# Antibody variants against ribosomal protein L20

The target is bacterial L20, a protein of the 50S ribosomal subunit; the sequence used may cover just one domain. The site is mostly helical and mixes hydrophobic side chains with charged ones, including several acidic residues in its loops.

Target sequence: MRVLAYTALPSQAVIKAGQYAYRDRRQKKRQFRQLWIARINAAARQNGISYSKFINGLKKASVEIDRKILADIAVFDKIAFTALVEKAKAALA

Starting antibody Fv: VH: QVQLVQSGAEVKKPGSSVKVSCKASGGGPGRDLISWVRQAPGQGLEYLGWIILVIGYAKYNEKFKGRVTITADKSTSTAYMELSSLRSEDTAVYYCARPSDDEDEGFFSLAYWGQGTMVTVSS VL: DVVMTQSPLSLPVTLGQPASISCRSSQSLLSPDGNNKLYWFQQRPGQSPRRLIYKASNRDSGVPDRFSGSGSGTDFTLKISRVEAEDVGVYYCMQGIQLPVTFGQGTKLEIK

Co-folded model of the target and the binder:
Amino acid sequence: MRVLAYTALPSQAVIKAGQYAYRDRRQKKRQFRQLWIARINAAARQNGISYSKFINGLKKASVEIDRKILADIAVFDKIAFTALVEKAKAALA
Amino acid sequence: QVQLVQSGAEVKKPGSSVKVSCKASGGGPGRDLISWVRQAPGQGLEYLGWIILVIGYAKYNEKFKGRVTITADKSTSTAYMELSSLRSEDTAVYYCARPSDDEDEGFFSLAYWGQGTMVTVSS
Amino acid sequence: DVVMTQSPLSLPVTLGQPASISCRSSQSLLSPDGNNKLYWFQQRPGQSPRRLIYKASNRDSGVPDRFSGSGSGTDFTLKISRVEAEDVGVYYCMQGIQLPVTFGQGTKLEIK
């Protein structure tokens, strides 16, 4: 009767768990980016501008703040977000 | 290479004001987001507020509202923190800090810190 | 404001032995993006704070692998697997979930 060391069996299970964890993290990252964009768009629309115009206006104003930080600002400081929208609108005028 | 370089130490009388500068250089978009933190001798860290340099929008810890003013000069990538009506309790090292450029690390991540500016308030 | 409570506040440790620092928040630090907005800083004597850990468990570049962070929600831990002389200093946890940003009281690590 052969008894397999449990460390040998976990190595195959560890390999599969690693592949699933990597794939799951990648899928969640893409879902979170979509969530960030949806949050920015909702906040931008509340301020009278579409997401696409908001982002383009910030680019024209040389504002380099990335989408995750913009999404955070939209949630944590609506007055700061409104100021960013006004900056973008001014650059688009 | 990311750098935050602060102005030199200051000695002030009670009732006066101090203005500390923080020049950000190197790196990417996190350079536009500067926070201010202070530390009294032998004490912990205390958040003062933050600024978005490119638009000059500042937000303050309510504890310091009315005494702290944070401003920016985008053309030199420099933030300023001014504290008025100084008291002996305001004796502290004042730090500026900014987030990393990595969007996954978060808005308030405070990845890079200036060297600190000692402000001493004495009569 | 989110209250951050560290324990212990003083941590004498023998060289080569493990150290563990606890940080508890008055509110969950878990963001809708699935990340805990909890950060650990080291401040060596006479120096600026240095970030060690971001988002509860991610080691910063250049931080030795003897440092590790864990926890979720309201309870977080920083561990040093084998304390070295260069680890002397004060350790702070910080929440980045809401304004104002708040810090723990600090844990002073000393070699006994």
């Amino acid at each position: 009767m052969r008894v397999l060391a449990y460390t040998a069996l976990p190595s195959q299970a560890v390999i599969k768990a690693g592949q699933y964890a990597y794939r799951d993290r990648r899928q969640k990252k893409r879902q979170f980016r979509q969530l960030w964009i949806a949050r920015i768009n909702a906040a931008a629309r509340q301020n009278g501008i579409s997401y696409s115009k908001f982002i383009n206006g910030l680019k024209k104003a040389s504002v380099e703040i990335d989408r995750k930080i913009l999404a955070d600002i939209a949630v944590f400081d609506k007055i700061a977000f409104t100021a960013l929208v006004e900056k973008a609108k001014a650059a688009l005028a | 290479q990311v750098q935050l370089v602060q102005s030199g130490a200051e000695v002030k009388k009670p009732g006066s004001s101090v203005k500390v500068s923080c020049k950000a250089s190197g790196g990417g978009p996190g350079r536009d987001l500067i926070s201010w933190v202070r530390q009294a001798p032998g004490q912990g860290l205390e958040y003062l507020g933050w600024i978005i340099l490119v638009i000059g929008y500042a937000k303050y810890n309510e504890k310091f509202k009315g005494r702290v003013t944070i401003t920016a000069d985008k053309s030199t990538s420099t933030a300023y923190m001014e504290l008025s009506s100084l008291r002996s309790e305001d004796t502290a090292v004042y730090y500026c800090a900014r987030p990393s450029d990595d969007e996954d690390e978060g808005f308030f991540s405070l990845a890079y810190w200036g060297q600190g500016t000692m402000v001493t308030v004495s009569s | 404001d989110v209250v951050m409570t560290q324990s212990p506040l003083s941590l004498p440790v023998t060289l080569g032995q493990p150290a563990s620092i606890s940080c508890r928040s008055s509110q969950s630090l878990l963001s809708p993006d699935g990340n805990n907005k909890l950060y650990w800083f080291q401040q060596r004597p006479g120096q600026s704070p240095r970030r060690l850990i971001y988002k509860a468990s991610n080691r910063d570049s250049g931080v030795p692998d003897r440092f590790s962070g864990s926890g979720s929600g309201t309870d977080f831990t920083l561990k040093i697997s084998r304390v070295e002389a260069e680890d002397v200093g004060v350790y702070y946890c910080m929440q980045g979930i809401q304004l104002p940003v708040t810090f723990g009281q600090g844990t002073k690590l000393e070699i006994k």

Structures and binding outcomes alike are computed here, and none is measured. Numbering runs sequentially along each chain shown, without an antibody numbering scheme. Each round makes a change to the parent, the best design so far, and is judged against it.

## 1. Heavy-chain Y57L

Heavy-chain Y57L, in CDR-H2, comes out behind in the prediction. The tyrosine hydrogen-bonds to target D77 and rests against target D77, I79 and A80. Leucine has neither the hydroxyl nor the broad ring, which may explain the loss, although the variant cannot be placed reliably.

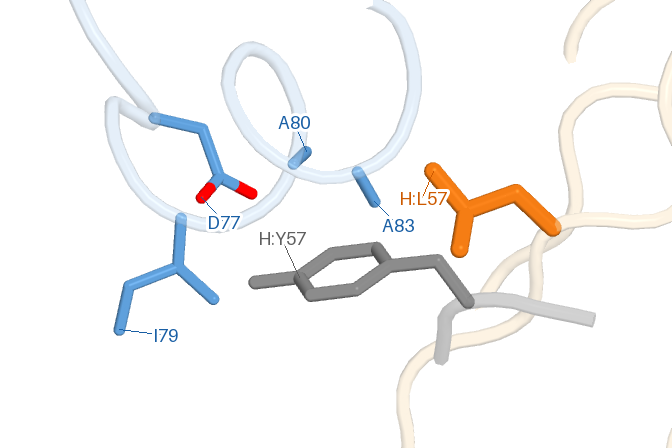
Heavy-chain Y57L beside target D77, I79, A80 and A83, with the old side chain gray, the new one orange and target residues blue. In every panel, a dashed line is a polar contact in that particular model; a bond that most other predictions lack is treated as absent in the text.

## 2. Heavy-chain F108W

Predicted affinity holds about level with heavy-chain F108W in CDR-H3, so the parent stays. Phenylalanine only grazes target F76, whereas the larger tryptophan settles against it. The added aromatic contact brings no clear benefit.

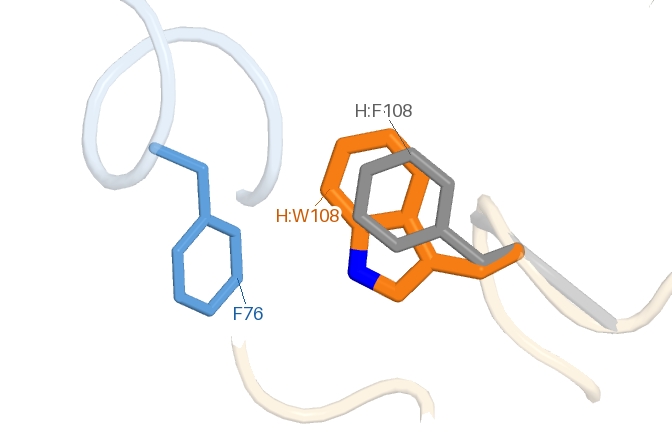
Heavy-chain F108W next to target F76.

## 3. Light-chain P32W

With light-chain P32W in CDR-L1, predicted affinity rises, and the variant becomes the parent. Proline makes only glancing contact with target F32 and R39. Tryptophan lies across target W36, R39, A71 and V75 and hydrogen-bonds to target D72. The indole probably suits this helical patch by pairing a wide nonpolar face with an NH donor.

Elsewhere, heavy-chain E103 and light-chain D33 gain packing against target K68, though the latter also comes near the like-charged target D72.

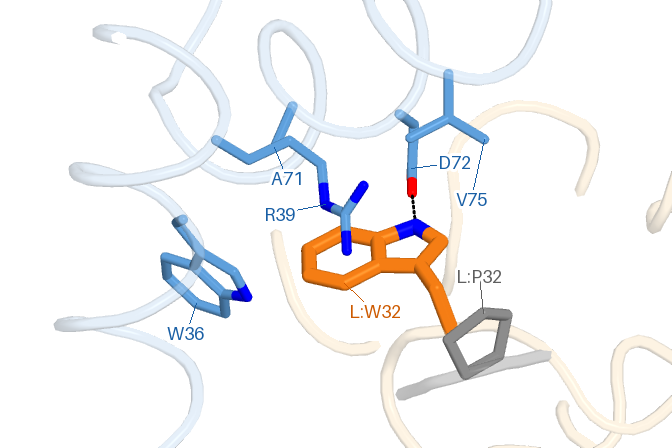
Light-chain P32W among target W36, R39, A71, D72 and V75.

## 4. Heavy-chain D32N

Heavy-chain D32N, in CDR-H1, comes out ahead in the prediction and is carried forward. The parent's aspartate has no consistent partner, while asparagine hydrogen-bonds to the backbone of target E64. Heavy-chain R31 also gains a salt bridge to that glutamate, and heavy-chain E103 loses both its unfavorable approach to target D66 and its packing against target K68. A neutral amide that can donate a hydrogen bond likely fits this acidic loop better than another carboxylate does.

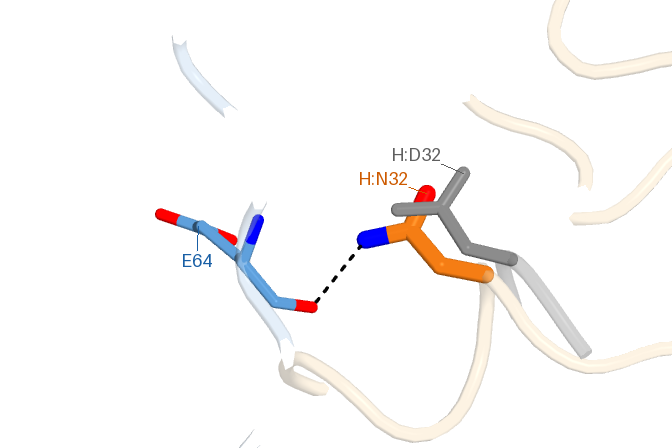
Heavy-chain D32N beside target E64.

## 5. Light-chain W32Q

Predicted affinity falls with light-chain W32Q. In this parent, tryptophan covers target L35, W36, R39, K68, A71 and V75 and bonds to target D72. Glutamine merely brushes target L35 and R39, and light-chain D33 loses its packing against target K68. A flexible amide appears unable to replace the ring's surface, and tryptophan stays.

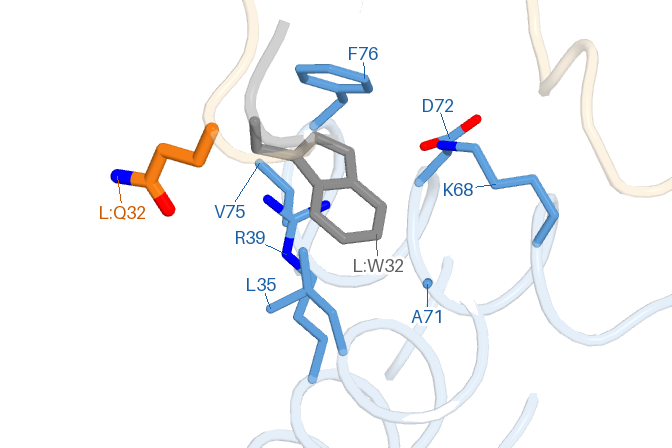
Light-chain W32Q with target L35, R39, K68, A71, D72, V75 and F76.

## 6. Heavy-chain R31N

The prediction puts heavy-chain R31N, in CDR-H1, behind the parent. Arginine forms a salt bridge with target E64, whereas asparagine finds no lasting contact. The shorter, neutral side chain presumably lacks both the reach and the charge to engage the acidic loop from here.

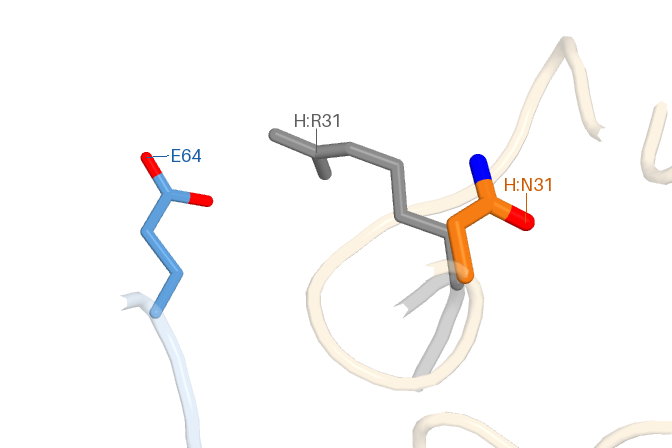
Heavy-chain R31N near target E64.

## 7. Heavy-chain D101G

Heavy-chain D101G, in CDR-H3, lowers predicted affinity. Aspartate only skims target D66, glycine skims target D66 and I69, and heavy-chain P29 gains contact with target D66. These contacts do not explain the loss. One possibility is that glycine makes the antibody loop too flexible.

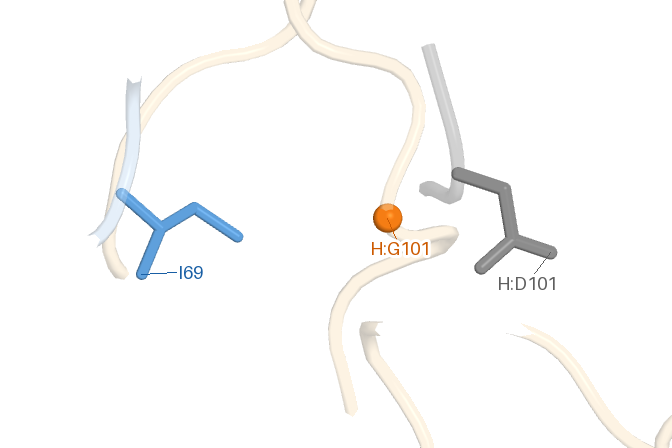
Heavy-chain D101G near target I69.

## 8. Light-chain K37I

Light-chain K37I, in CDR-L1, comes out about even in the prediction and is not kept. Lysine sits near the similarly positive target K68, while isoleucine has no stable contact with the target. Light-chain D33 meanwhile loses its packing against target K68 and its proximity to target D72. Relief from repulsion may be offset by the lost packing, or both effects may be small.

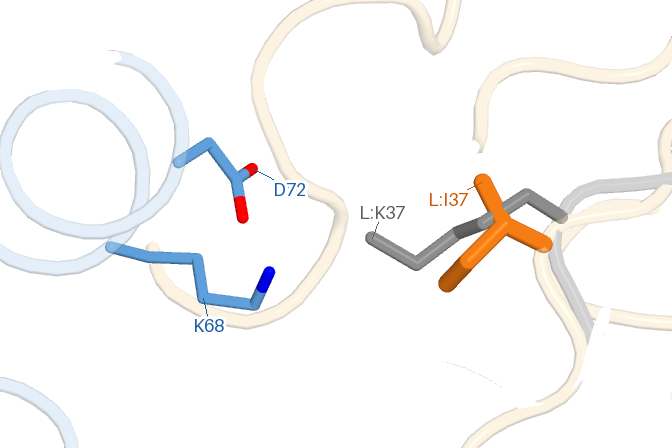
Light-chain K37I with target K68 and D72.

## 9. Heavy-chain I55Q

Predicted affinity falls sharply with heavy-chain I55Q in CDR-H2. Isoleucine nestles among target V63, A83, L84 and K87, a largely nonpolar patch if the lysine's hydrocarbon stem is included. The glutamine variant yields no dependable structure, but burying a polar amide in such a place is plausibly costly.

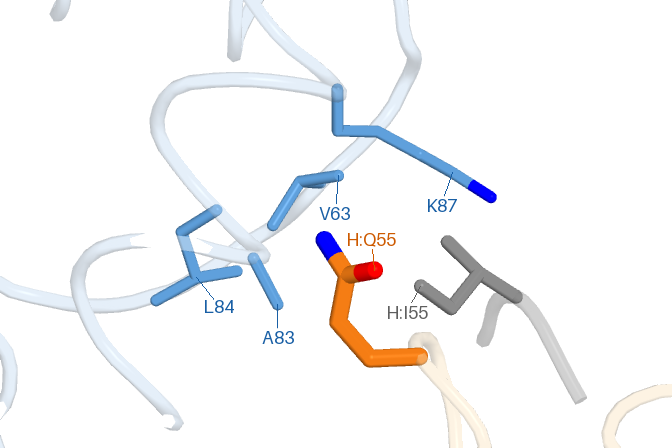
Heavy-chain I55Q among target V63, A83, L84 and K87.

## 10. Heavy-chain N32G

Heavy-chain N32G comes out far behind in the prediction. Glycine gives up the hydrogen bond to the backbone of target E64 and makes no regular contact in return. Heavy-chain R31 switches its salt bridge from target E64 to D66, and heavy-chain L33 and W50 lose contact with target I69 and A80, respectively.

Heavy-chain E103 also approaches the like-charged target D66, and a new salt bridge from heavy-chain K59 to target D77 does not rescue the variant. The spread of effects suggests that asparagine helps position the surrounding interface.

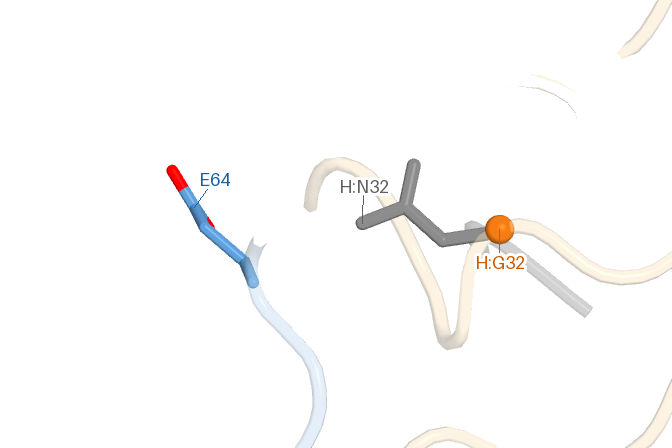
Heavy-chain N32G beside target E64.

## 11. Heavy-chain E103F

With heavy-chain E103F in CDR-H3, predicted affinity falls steeply. Glutamate forms a salt bridge with target R33 and lies against target W36 and D66. Phenylalanine instead contacts target D66 and I69 and cannot pair with a charge. Heavy-chain W50 and I52 lose packing against target D77 and L84, respectively, and the backbone of heavy-chain F107 loses its hydrogen bond to target D72. The missing salt bridge and these wider losses may both contribute.

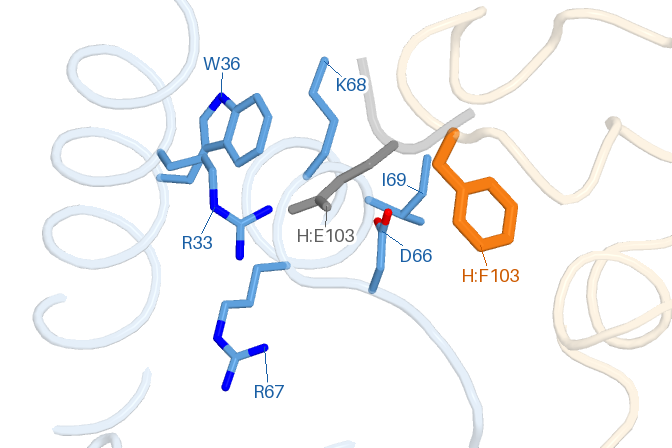
Heavy-chain E103F with target R33, W36, D66, R67, K68 and I69.

## 12. Heavy-chain Y57V

The prediction places heavy-chain Y57V far behind the parent. Tyrosine supplies a hydrogen bond to target D77 and contact with target D77, I79 and A80; where valine would sit is uncertain. Like leucine, it lacks the ring and hydroxyl, which suggests that hydrophobicity alone is insufficient here.

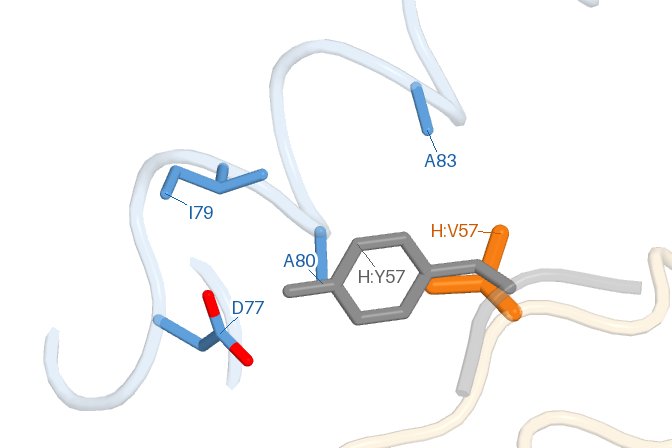
Heavy-chain Y57V beside target D77, I79, A80 and A83.

## 13. Light-chain W32S

Light-chain W32S comes out behind in the prediction. Serine hydrogen-bonds to target R39 but gives up tryptophan's broad coverage of the helices and its bond to target D72. Light-chain D33 again loses packing against target K68. As with glutamine, a smaller polar side chain seems a poor exchange for the indole.

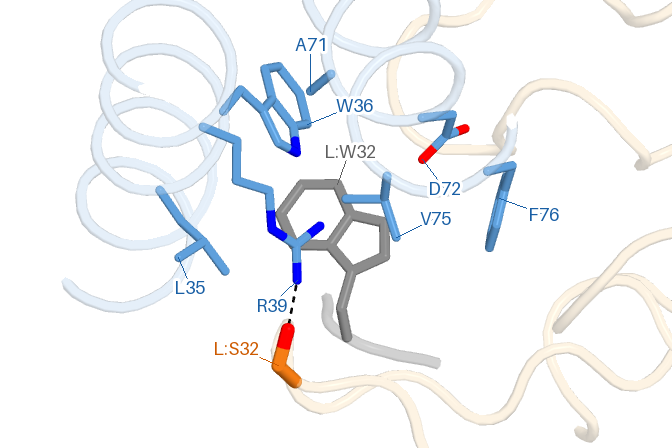
Light-chain W32S with target L35, W36, R39, A71, D72, V75 and F76.

## 14. Heavy-chain F107P

Predicted affinity rises with heavy-chain F107P in CDR-H3, making this the new parent. Phenylalanine touches target D72 and hydrogen-bonds to it through the backbone. Proline has no backbone NH to donate, but it fits against target I69, D72 and F76.

Heavy-chain W50 gains a hydrogen bond to target D77, light-chain L99 meets that same aspartate, and heavy-chain Y57 reaches target A83. Contacts from heavy-chain L33 to target I69 and from heavy-chain W50 to target A80 disappear. The rigid proline may favor a loop shape that seats the antibody better overall.

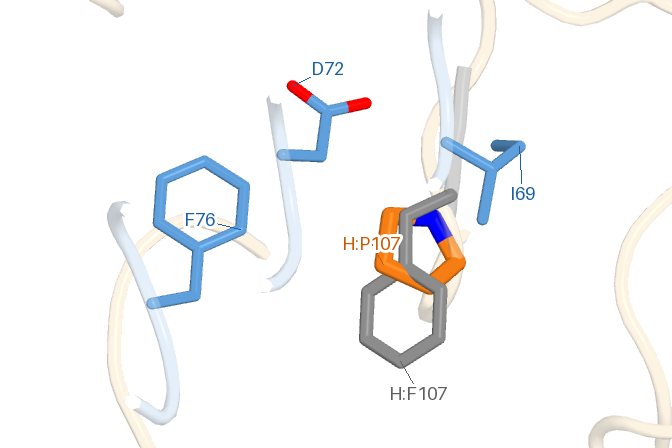
Heavy-chain F107P with target I69, D72 and F76.

## 15. Heavy-chain I55Y

Heavy-chain I55Y brings a large fall in predicted affinity. Isoleucine still occupies the patch formed by target V63, A83, L84 and K87, and the tyrosine variant has no trustworthy modelled arrangement. Together with the glutamine result, this suggests that the patch prefers a compact, nonpolar side chain.

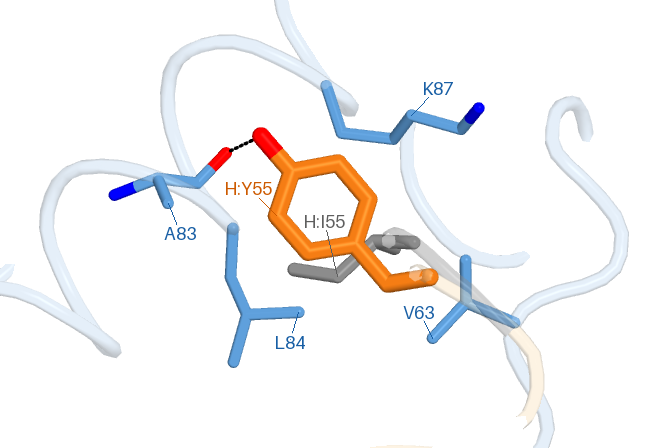
Heavy-chain I55Y among target V63, A83, L84 and K87.

## 16. Heavy-chain R31N

Repeated on the current parent, heavy-chain R31N again comes out behind in the prediction. The salt bridge to target E64 is lost, and asparagine finds no steady substitute. Heavy-chain P29 also parts from target E64, and heavy-chain P107 from target F76. A loss in both backgrounds supports a role for the charge pair.

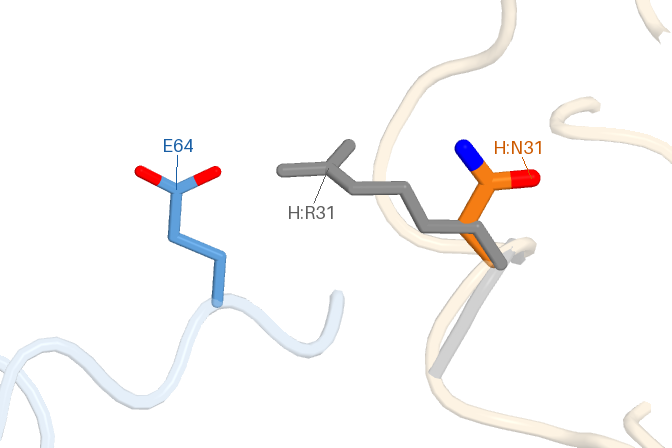
Heavy-chain R31N next to target E64.

## 17. Light-chain W32S

Light-chain W32S, now on the current parent, lowers predicted affinity once more. A hydrogen bond to target R39 again replaces tryptophan's extensive packing and its bond to target D72. This time target D77 also loses its hydrogen bond from heavy-chain W50 and its contact with light-chain L99, so the tryptophan may help steady more distant contacts too.

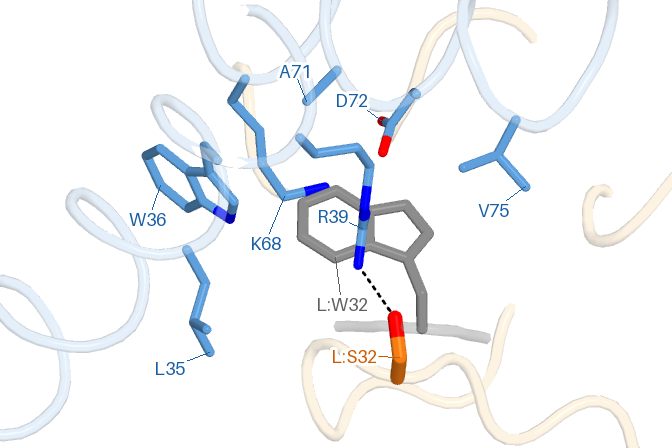
Light-chain W32S with target L35, W36, R39, K68, A71, D72 and V75.

## The best design and what the target favors

The best design of the series is the parent from round 14, carrying light-chain P32W, heavy-chain D32N and heavy-chain F107P. It comes out far ahead of the start in the prediction, and its interface is modelled with confidence.

Final sequence: VH: QVQLVQSGAEVKKPGSSVKVSCKASGGGPGRNLISWVRQAPGQGLEYLGWIILVIGYAKYNEKFKGRVTITADKSTSTAYMELSSLRSEDTAVYYCARPSDDEDEGPFSLAYWGQGTMVTVSS VL: DVVMTQSPLSLPVTLGQPASISCRSSQSLLSWDGNNKLYWFQQRPGQSPRRLIYKASNRDSGVPDRFSGSGSGTDFTLKISRVEAEDVGVYYCMQGIQLPVTFGQGTKLEIK

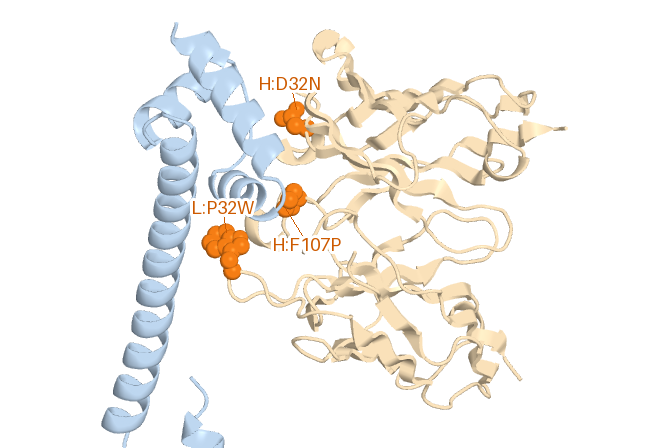
The whole final complex, with the target pale blue, the binder pale orange and side chains that differ from the start as orange spheres.

On the target's helices, the predictions favor side chains closely matched to each patch. Light-chain W32 offers a broad ring and a donor for target D72. Heavy-chain I55 provides compact hydrophobic bulk beside target V63 and L84, heavy-chain Y57 combines aromatic packing with a hydrogen bond to target D77, and heavy-chain P107 sets a small, rigid ring against target I69 and F76.

Around target E64, the predictions favor a long positive side chain at heavy-chain 31 and a neutral amide at heavy-chain 32. They also favor keeping heavy-chain D101 and E103, although each faces only one alternative, and the latter's salt bridge to target R33 is absent from the final model.

Extra bulk at heavy-chain 108 and removal of the charge at light-chain 37 make little predicted difference. The predictions weigh against glycine at heavy-chain 32 or 101, phenylalanine at heavy-chain 103, smaller polar residues at light-chain 32, aliphatic residues at heavy-chain 57, and polar or bulky aromatic residues at heavy-chain 55.